# A nanobody against a STAS/SEC14 domain protein

An arginine on a β-strand sits in the middle of this binding site, offering both a charged side chain and a backbone that can form hydrogen bonds. It belongs to a STAS/SEC14 domain-containing protein from Sphingomonadales, and the binder is a nanobody (VHH). All structures and binding outcomes described here are computed, not measured.

Target sequence: MFEITVDHERRLLRIVMHGFWDTEIMTAYSKAVREKLGELQRTVGCGYILINMVDYPIQSKEVAEGHAANLRIVKGRGEARVALVMQSALSKLQAARVAFDTGHSTFHSEAEALAWLFPEPRPPE

Starting nanobody: EVQLVESGGGLVQPGGSLRLSCVGSGRISDVLQYGWYRQAPGQEPEFLARITSGGFTAYADSVKGRFTISRDLAKSTVYLQMDYLKPEDTAVYYCNAEMRFPPTYAWGQGTQVTVSS

Predicted complex (target, then binder):
Amino acid sequence: MFEITVDHERRLLRIVMHGFWDTEIMTAYSKAVREKLGELQRTVGCGYILINMVDYPIQSKEVAEGHAANLRIVKGRGEARVALVMQSALSKLQAARVAFDTGHSTFHSEAEALAWLFPEPRPPE
Amino acid sequence: EVQLVESGGGLVQPGGSLRLSCVGSGRISDVLQYGWYRQAPGQEPEFLARITSGGFTAYADSVKGRFTISRDLAKSTVYLQMDYLKPEDTAVYYCNAEMRFPPTYAWGQGTQVTVSS
């Protein structure tokens, strides 16, 4: 299952993924994320994406390939900063496989991910 | 690396107008958004306006309706049009660029705006 939240003020797309997915869930997810990303891009522009995978176990090859395809589209069009939240080294290795060349970073909590996504602007002295 | 150079500051009378320019060079394709900030002596820096790579703008409440951010992509330049200037607008004005990855800011050196009779 998944939840997708749009935050227009922060230009943020927040995604939570959990459980084992079949191709039907993957297809529904791909449709839903494209719709929400499109909405954000047409209104305020999507600059930031947070993906919480804390409760998202290793998936089938077909599901992993679906995620990789979606992330390539984001990199190619959105120019968004992407943060992944996960807890294990195995999940990090799987995320690296599917998030190839997206310019993402990984974190153990949403708090750490949000701090990285939204750095404080500090003018030089 | 991205380099930014502000210009267009100066002395202006209350009620007057001024247009600031921020010329960007280097890896400007990596910029997520541009912003304008100001800092008066002894004050914390103040956000004024931002413009995203897609052209969406946002403004601080203190300057809405008086300041307008815009860009000229062909000249790699971001502007701040400032109208109905007040003595409290006196400050050093900075542009910045928020880099997509890693998440850092590039800053210009600043341009002085003085609003006085």
């Amino acid at each position: 299952m998944f939840e997708i939240t749009v935050d227009h003020e922060r230009r943020l797309l927040r995604i939570v993924m959990h459980g084992f997915w079949d191709t039907e869930i993957m297809t529904a997810y791909s449709k839903a994320v494209r719709e929400k990303l499109g909405e954000l891009q047409r209104t305020v522009g999507c600059g930031y994406i947070l993906i919480n995978m804390v409760d998202y176990p290793i998936q089938s090859k077909e599901v992993a390939e679906g995620h990789a395809a979606n992330l390539r589209i984001v990199k190619g069009r959105g120019e968004a900063r992407v943060a992944l939240v996960m807890q294990s080294a195995l999940s990090k290795l799987q995320a690296a496989r599917v998030a190839f060349d997206t310019g993402h970073s990984t974190f153990h909590s949403e708090a750490e991910a949000l701090a990285w996504l939204f750095p404080e602007p500090r003018p030089p002295e | 690396e991205v380099q930014l150079v502000e210009s267009g500051g100066g002395l202006v009378q209350p009620g007057g107008s001024l247009r600031l320019s921020c010329v960007g060079s280097g890896r400007i394709s990596d910029v997520l958004q541009y912003g304008w900030y100001r800092q008066a002596p002894g004050q914390e820096p103040e956000f004024l306006a931002r413009i995203t790579s897609g052209g969406f703008t946002a403004y601080a409440d203190s300057v809405k309706g008086r300041f307008t951010i815009s860009r000229d992509l062909a000249k790699s330049t971001v502007y701040l049009q400032m109208d109905y200037l007040k003595p409290e607008d006196t400050a050093v004005y900075y542009c910045n660029a928020e880099m997509r990855f890693p998440p850092t800011y590039a800053w210009g050196q600043g341009t002085q705006v003085t609003v006085s009779s």

Numbering runs sequentially along each chain and follows no antibody scheme. The arginine is target R81. The nanobody's CDR3 runs alongside it, with E98 forming a salt bridge to it and a hydrogen bond to target Y48. CDR1 and CDR2 meet target R11, Y48 and the end of a helix, while framework residues Y37, P45 and W107 lie against the target's proline-rich tail.

Each candidate is built on the baseline, the best design so far, and compared with it. The starting nanobody is the first baseline.

## Candidate 1

F56->H in CDR2 and R100->I in CDR3 are together predicted to improve binding. F56 rests against target residues R42 to G45, where a helix ends. Histidine keeps contact with V44 and G45 and adds a hydrogen bond to the backbone of target Q41, which plausibly suits the exposed carbonyls of a helix end. I100 trades contact with target E79 and A80 for G78 and retains the backbone hydrogen bond to R81. Either substitution could be responsible, and both enter the baseline.

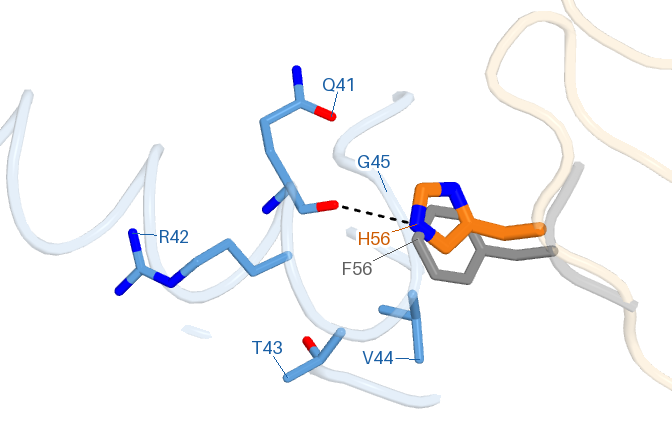
F56->H beside target Q41 to G45, with the old side chain gray, the new one orange and target residues blue. Dashes in these pictures mark polar contacts in a single prediction; the text counts only contacts that most of the models share.

## Candidate 2

Q33->Y in CDR1 with G54->L in CDR2 is predicted to impair binding severely, and the complex cannot be modelled reliably. In the baseline, Q33 hydrogen-bonds to target R11 and G54 only grazes target E79. Both replacements add bulk, so crowding is possible at either position. The baseline is unchanged.

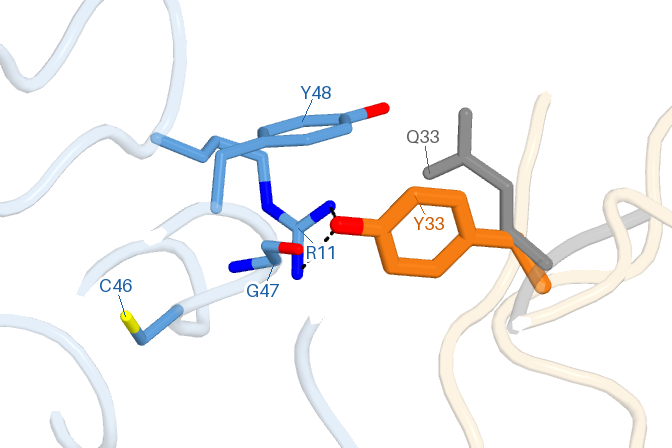
Q33->Y near target R11, C46, G47 and Y48.

## Candidate 3

Q33->L with F101->L in CDR3 leaves predicted binding about the same. L33 cannot hydrogen-bond to target R11 and only brushes it and Y48. L101 keeps the phenylalanine's contacts with target G103 and W116 but loses H104. Unless the effects cancel, neither the glutamine's bond nor the aromatic ring is essential. The pair is not adopted.

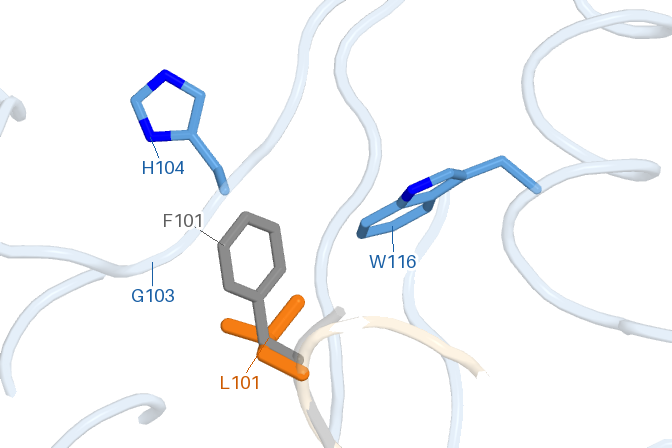
F101->L beside target G103, H104 and W116.

## Candidate 4

H56->L with E98->W is predicted to impair binding sharply, leaving no dependable binding mode. Leucine cannot supply the histidine's side-chain hydrogen bond to target Q41. Tryptophan puts a large neutral ring where a carboxylate pairs with target R81 and Y48. Either loss might explain the result, and neither substitution is kept.

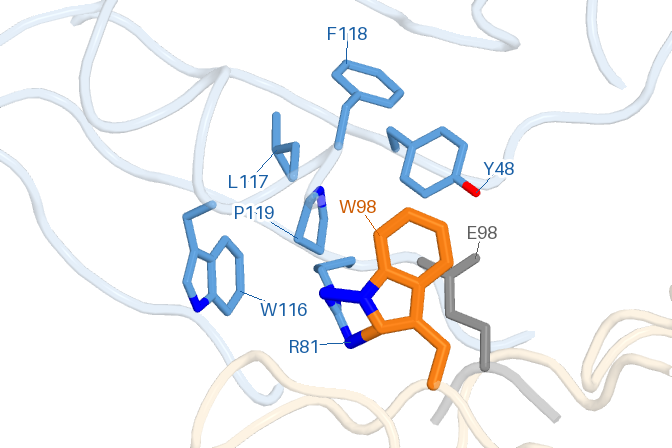
E98->W among target Y48, R81 and W116 to P119.

## Candidate 5

Q33->L with F101->W is predicted to impair binding greatly. L33 again only skims target R11 and Y48, W101 touches target G103 and W116, and nanobody L32 loses contact with target E79. This design differs from candidate 3 only at position 101, so in this background tryptophan is much less favorable than leucine. Their similar contacts do not explain the gap, though the larger ring may be harder to accommodate. The baseline stands.

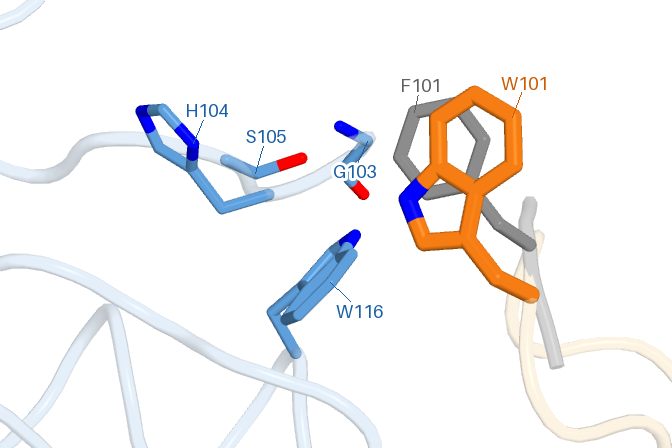
F101->W beside target G103, H104, S105 and W116.

## Candidate 6

Combining L32->P in CDR1 with E98->R is predicted to impair binding heavily, and the nanobody's placement becomes uncertain. L32 lies against target Y48 and E79 in the baseline, and proline both shortens that side chain and constrains the loop. Arginine at 98 reverses the charge facing target R81, probably turning attraction into repulsion. Both are discarded.

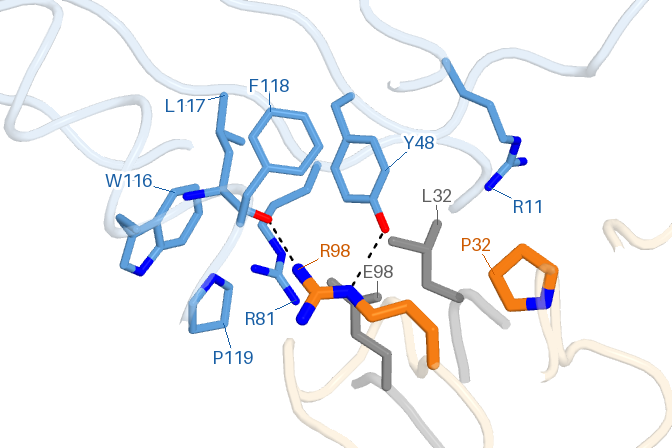
E98->R and L32->P with target R11, Y48, R81 and W116 to P119.

## Candidate 7

The CDR3 substitutions P103->N and Y105->R are predicted to impair binding. In the baseline, P103 sits against target R81, W116 and P119, while Y105 covers target P119 to P121 and hydrogen-bonds to the P119 backbone.

N103 now hydrogen-bonds to target S105 and the backbone of target G103 and H104. R105 bonds to the backbone of target W116 and L117, but brings a positive charge close to R81. Meanwhile, nanobody E98 loses its salt bridge and I100 its backbone bond, both to R81. The new bonds apparently fail to repay this disruption, and the baseline is retained.

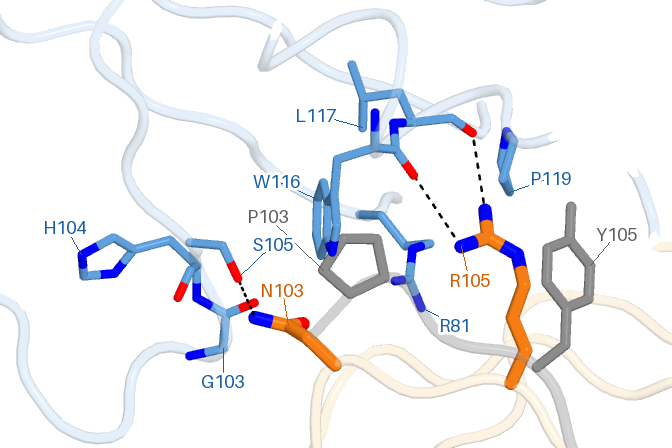
Y105->R and P103->N near target R81, G103 to S105, W116, L117 and P119, with the old binder laid onto the new pose.

## Candidate 8

R50->I in CDR2 with I100->L is predicted to impair binding by a wide margin. R50 lies near the like charge of target R11, whereas I50 makes no consistent contact. L100 shifts from target G78 to E79, A80 and R81 and keeps the backbone bond. Removing an apparent repulsion looks helpful, so the contacts do not account for the outcome. Neither change is carried forward.

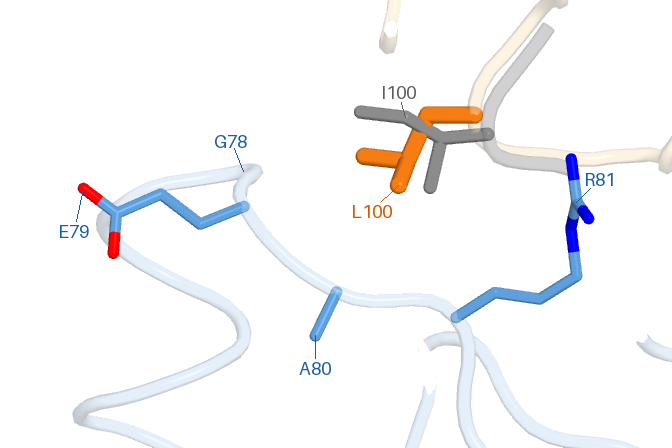
I100->L beside target G78 to R81.

## Candidate 9

With L32->F and P103->F, the design is predicted to bind far more weakly, and no trustworthy complex emerges. Large rings replace the leucine against target Y48 and E79 and the proline against target R81, W116 and P119. Either may be too bulky, and losing proline may also loosen CDR3. The baseline stays.

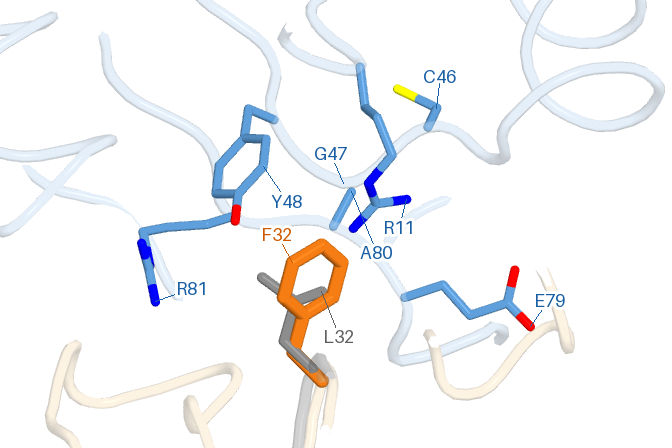
L32->F near target R11, C46 to Y48 and E79 to R81, with the variant laid onto the earlier design's pose.

## Candidate 10

L32->R with H56->L is predicted to impair binding severely, with no well-defined docking arrangement. Arginine might pair with target E79, but it also brings positive charge into a region containing target R11 and R81. L56 again gives up the hydrogen bond to target Q41. The effects cannot be separated, and both substitutions are dropped.

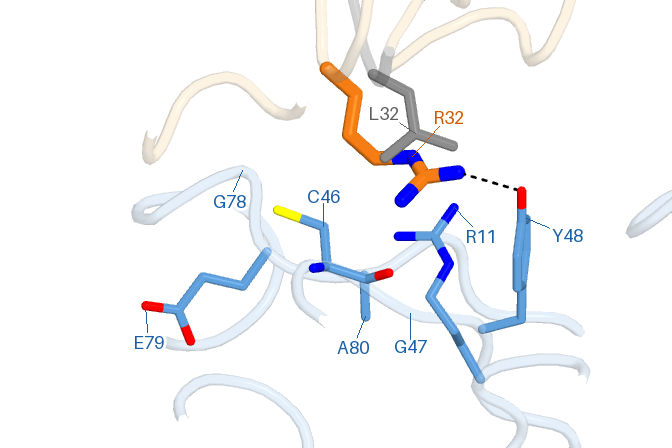
L32->R near target R11, C46 to Y48 and G78 to A80.

## Candidate 11

T52->S in CDR2 with Y105->F makes little difference to predicted binding. The smaller serine has only a glancing contact with target R11, against which threonine rests. F105 loses the hydrogen bond to target P119 but still covers P119 to P121, and nanobody L32 gains contact with target G47. The ring therefore seems to matter more than its hydroxyl. The baseline is not replaced.

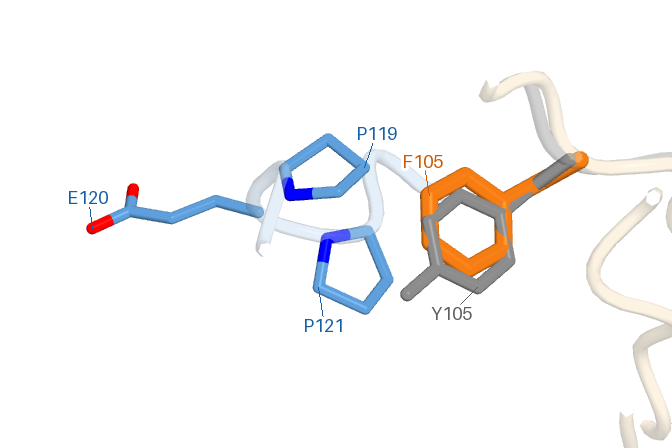
Y105->F against target P119, E120 and P121.

## Candidate 12

R50->G with E98->D is predicted to impair binding greatly, and the modelled orientation is unreliable. Aspartate keeps the negative charge but is a methylene shorter, so it may not reach target R81 and Y48. Glycine removes the side chain near target R11 and may make the nanobody's backbone more flexible. As in candidate 8, removing R50 accompanies a large loss without being isolated as its cause. Neither is retained.

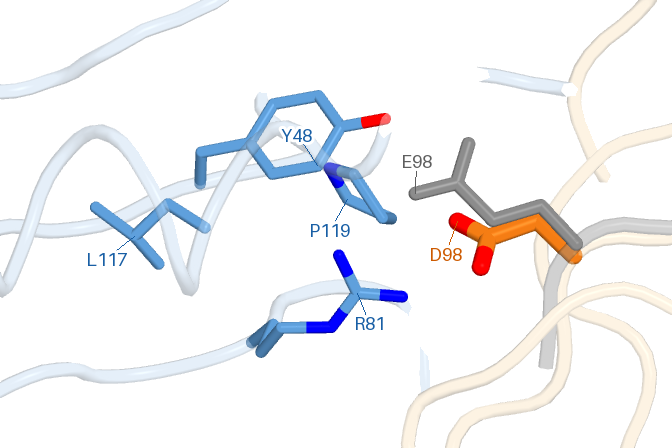
E98->D near target Y48, R81, L117 and P119, with the variant laid onto the earlier design's pose.

## Candidate 13

Pairing G54->Y with P103->L is predicted to impair binding drastically, leaving the complex poorly defined. Tyrosine adds a large ring where glycine just reaches target E79. Leucine is nonpolar, but lacks the compact, rigid shape that proline presents to target R81, W116 and P119. Crowding or a changed loop shape could be the cause. The baseline holds.

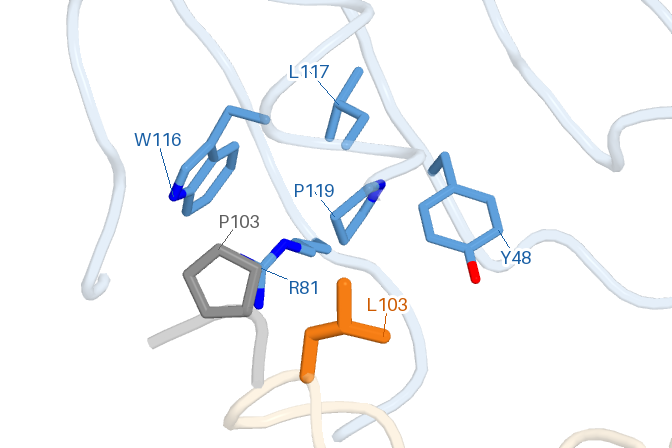
P103->L among target Y48, R81, W116, L117 and P119.

## Candidate 14

L32->F with H56->L is predicted to impair binding strongly, again without a credible binding mode. The pair enlarges the side chain against target Y48 and E79 and removes the polar link to target Q41. Each substitution has fared badly with other partners, which casts suspicion on both without isolating either. Both are set aside.

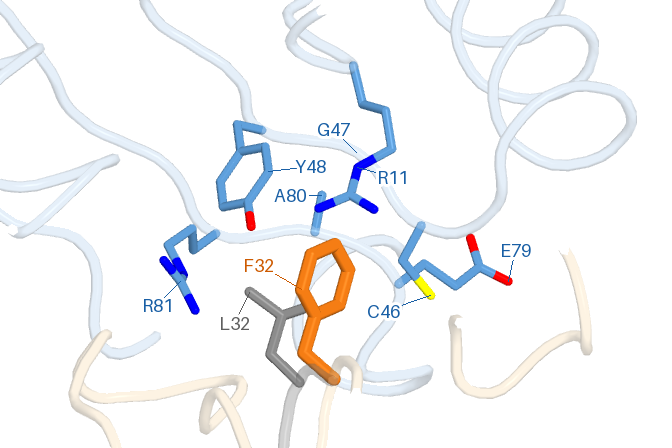
L32->F near target R11, C46 to Y48 and E79 to R81.

## Candidate 15

P102->T with Y105->F, both in CDR3, is predicted to improve binding. P102 has no lasting contact with the target, whereas T102 forms a backbone hydrogen bond to target R81. Unlike proline, threonine has a backbone NH and allows more conformations, either of which could enable this bond. F105 keeps contact with target P119 and P121, without the tyrosine's hydrogen bond.

Elsewhere, nanobody F101 moves from target G103 and W116 to K75, P103 leaves target R81, and R50 settles against target R11. Because Y105->F appears in the neutral candidate 11, T102 is the likelier source of the gain, although neither is tested alone. Both enter the baseline.

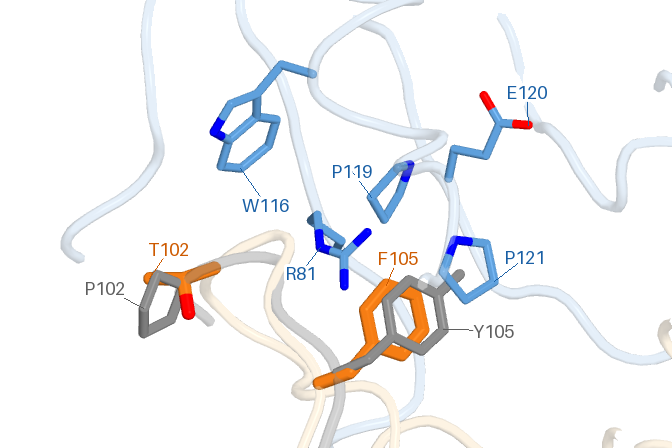
Y105->F and P102->T with target R81, W116 and P119 to P121.

## What the predictions favor

Candidate 15 is the best design overall, carrying F56->H, R100->I, P102->T and Y105->F. It is predicted to bind far better than the starting nanobody, though confidence in its modelled interface is only moderate.

Final nanobody: EVQLVESGGGLVQPGGSLRLSCVGSGRISDVLQYGWYRQAPGQEPEFLARITSGGHTAYADSVKGRFTISRDLAKSTVYLQMDYLKPEDTAVYYCNAEMIFTPTFAWGQGTQVTVSS

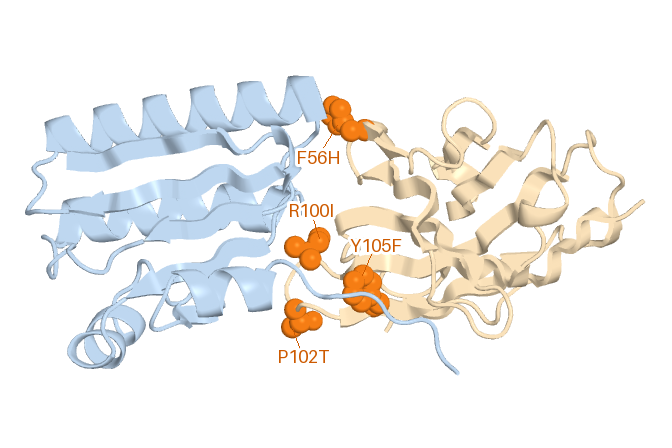
The whole final complex, with the target pale blue, the binder pale orange and side chains that differ from the start shown as orange spheres.

The predictions favor a binder organized around target R81. Nanobody M99, I100 and T102 form backbone hydrogen bonds to it, while a glutamate at 98 supplies the charge and reach to engage both R81 and target Y48. A compact proline at 103 suits target W116 and P119, and an aromatic ring at 105, with or without a hydroxyl, suits P119 and P121. Framework Y37, P45, Y94 and W107 cover the target's tail, and nanobody E44 pairs with target R122.

On the other side, the favored choices are a histidine at 56 that can bond to the helix end at target Q41, and a leucine at 32 against target Y48. Nanobody positions 33 and 52 appear to tolerate modest changes, as does 101 with leucine.

The predictions disfavor tryptophan at 101 and designs that bring positive charge near target R81. With less certainty, since the substitutions come in pairs, they also argue against adding bulk at 54, replacing L32, E98 or P103, putting leucine at 56, and removing R50 merely because it sits near another arginine.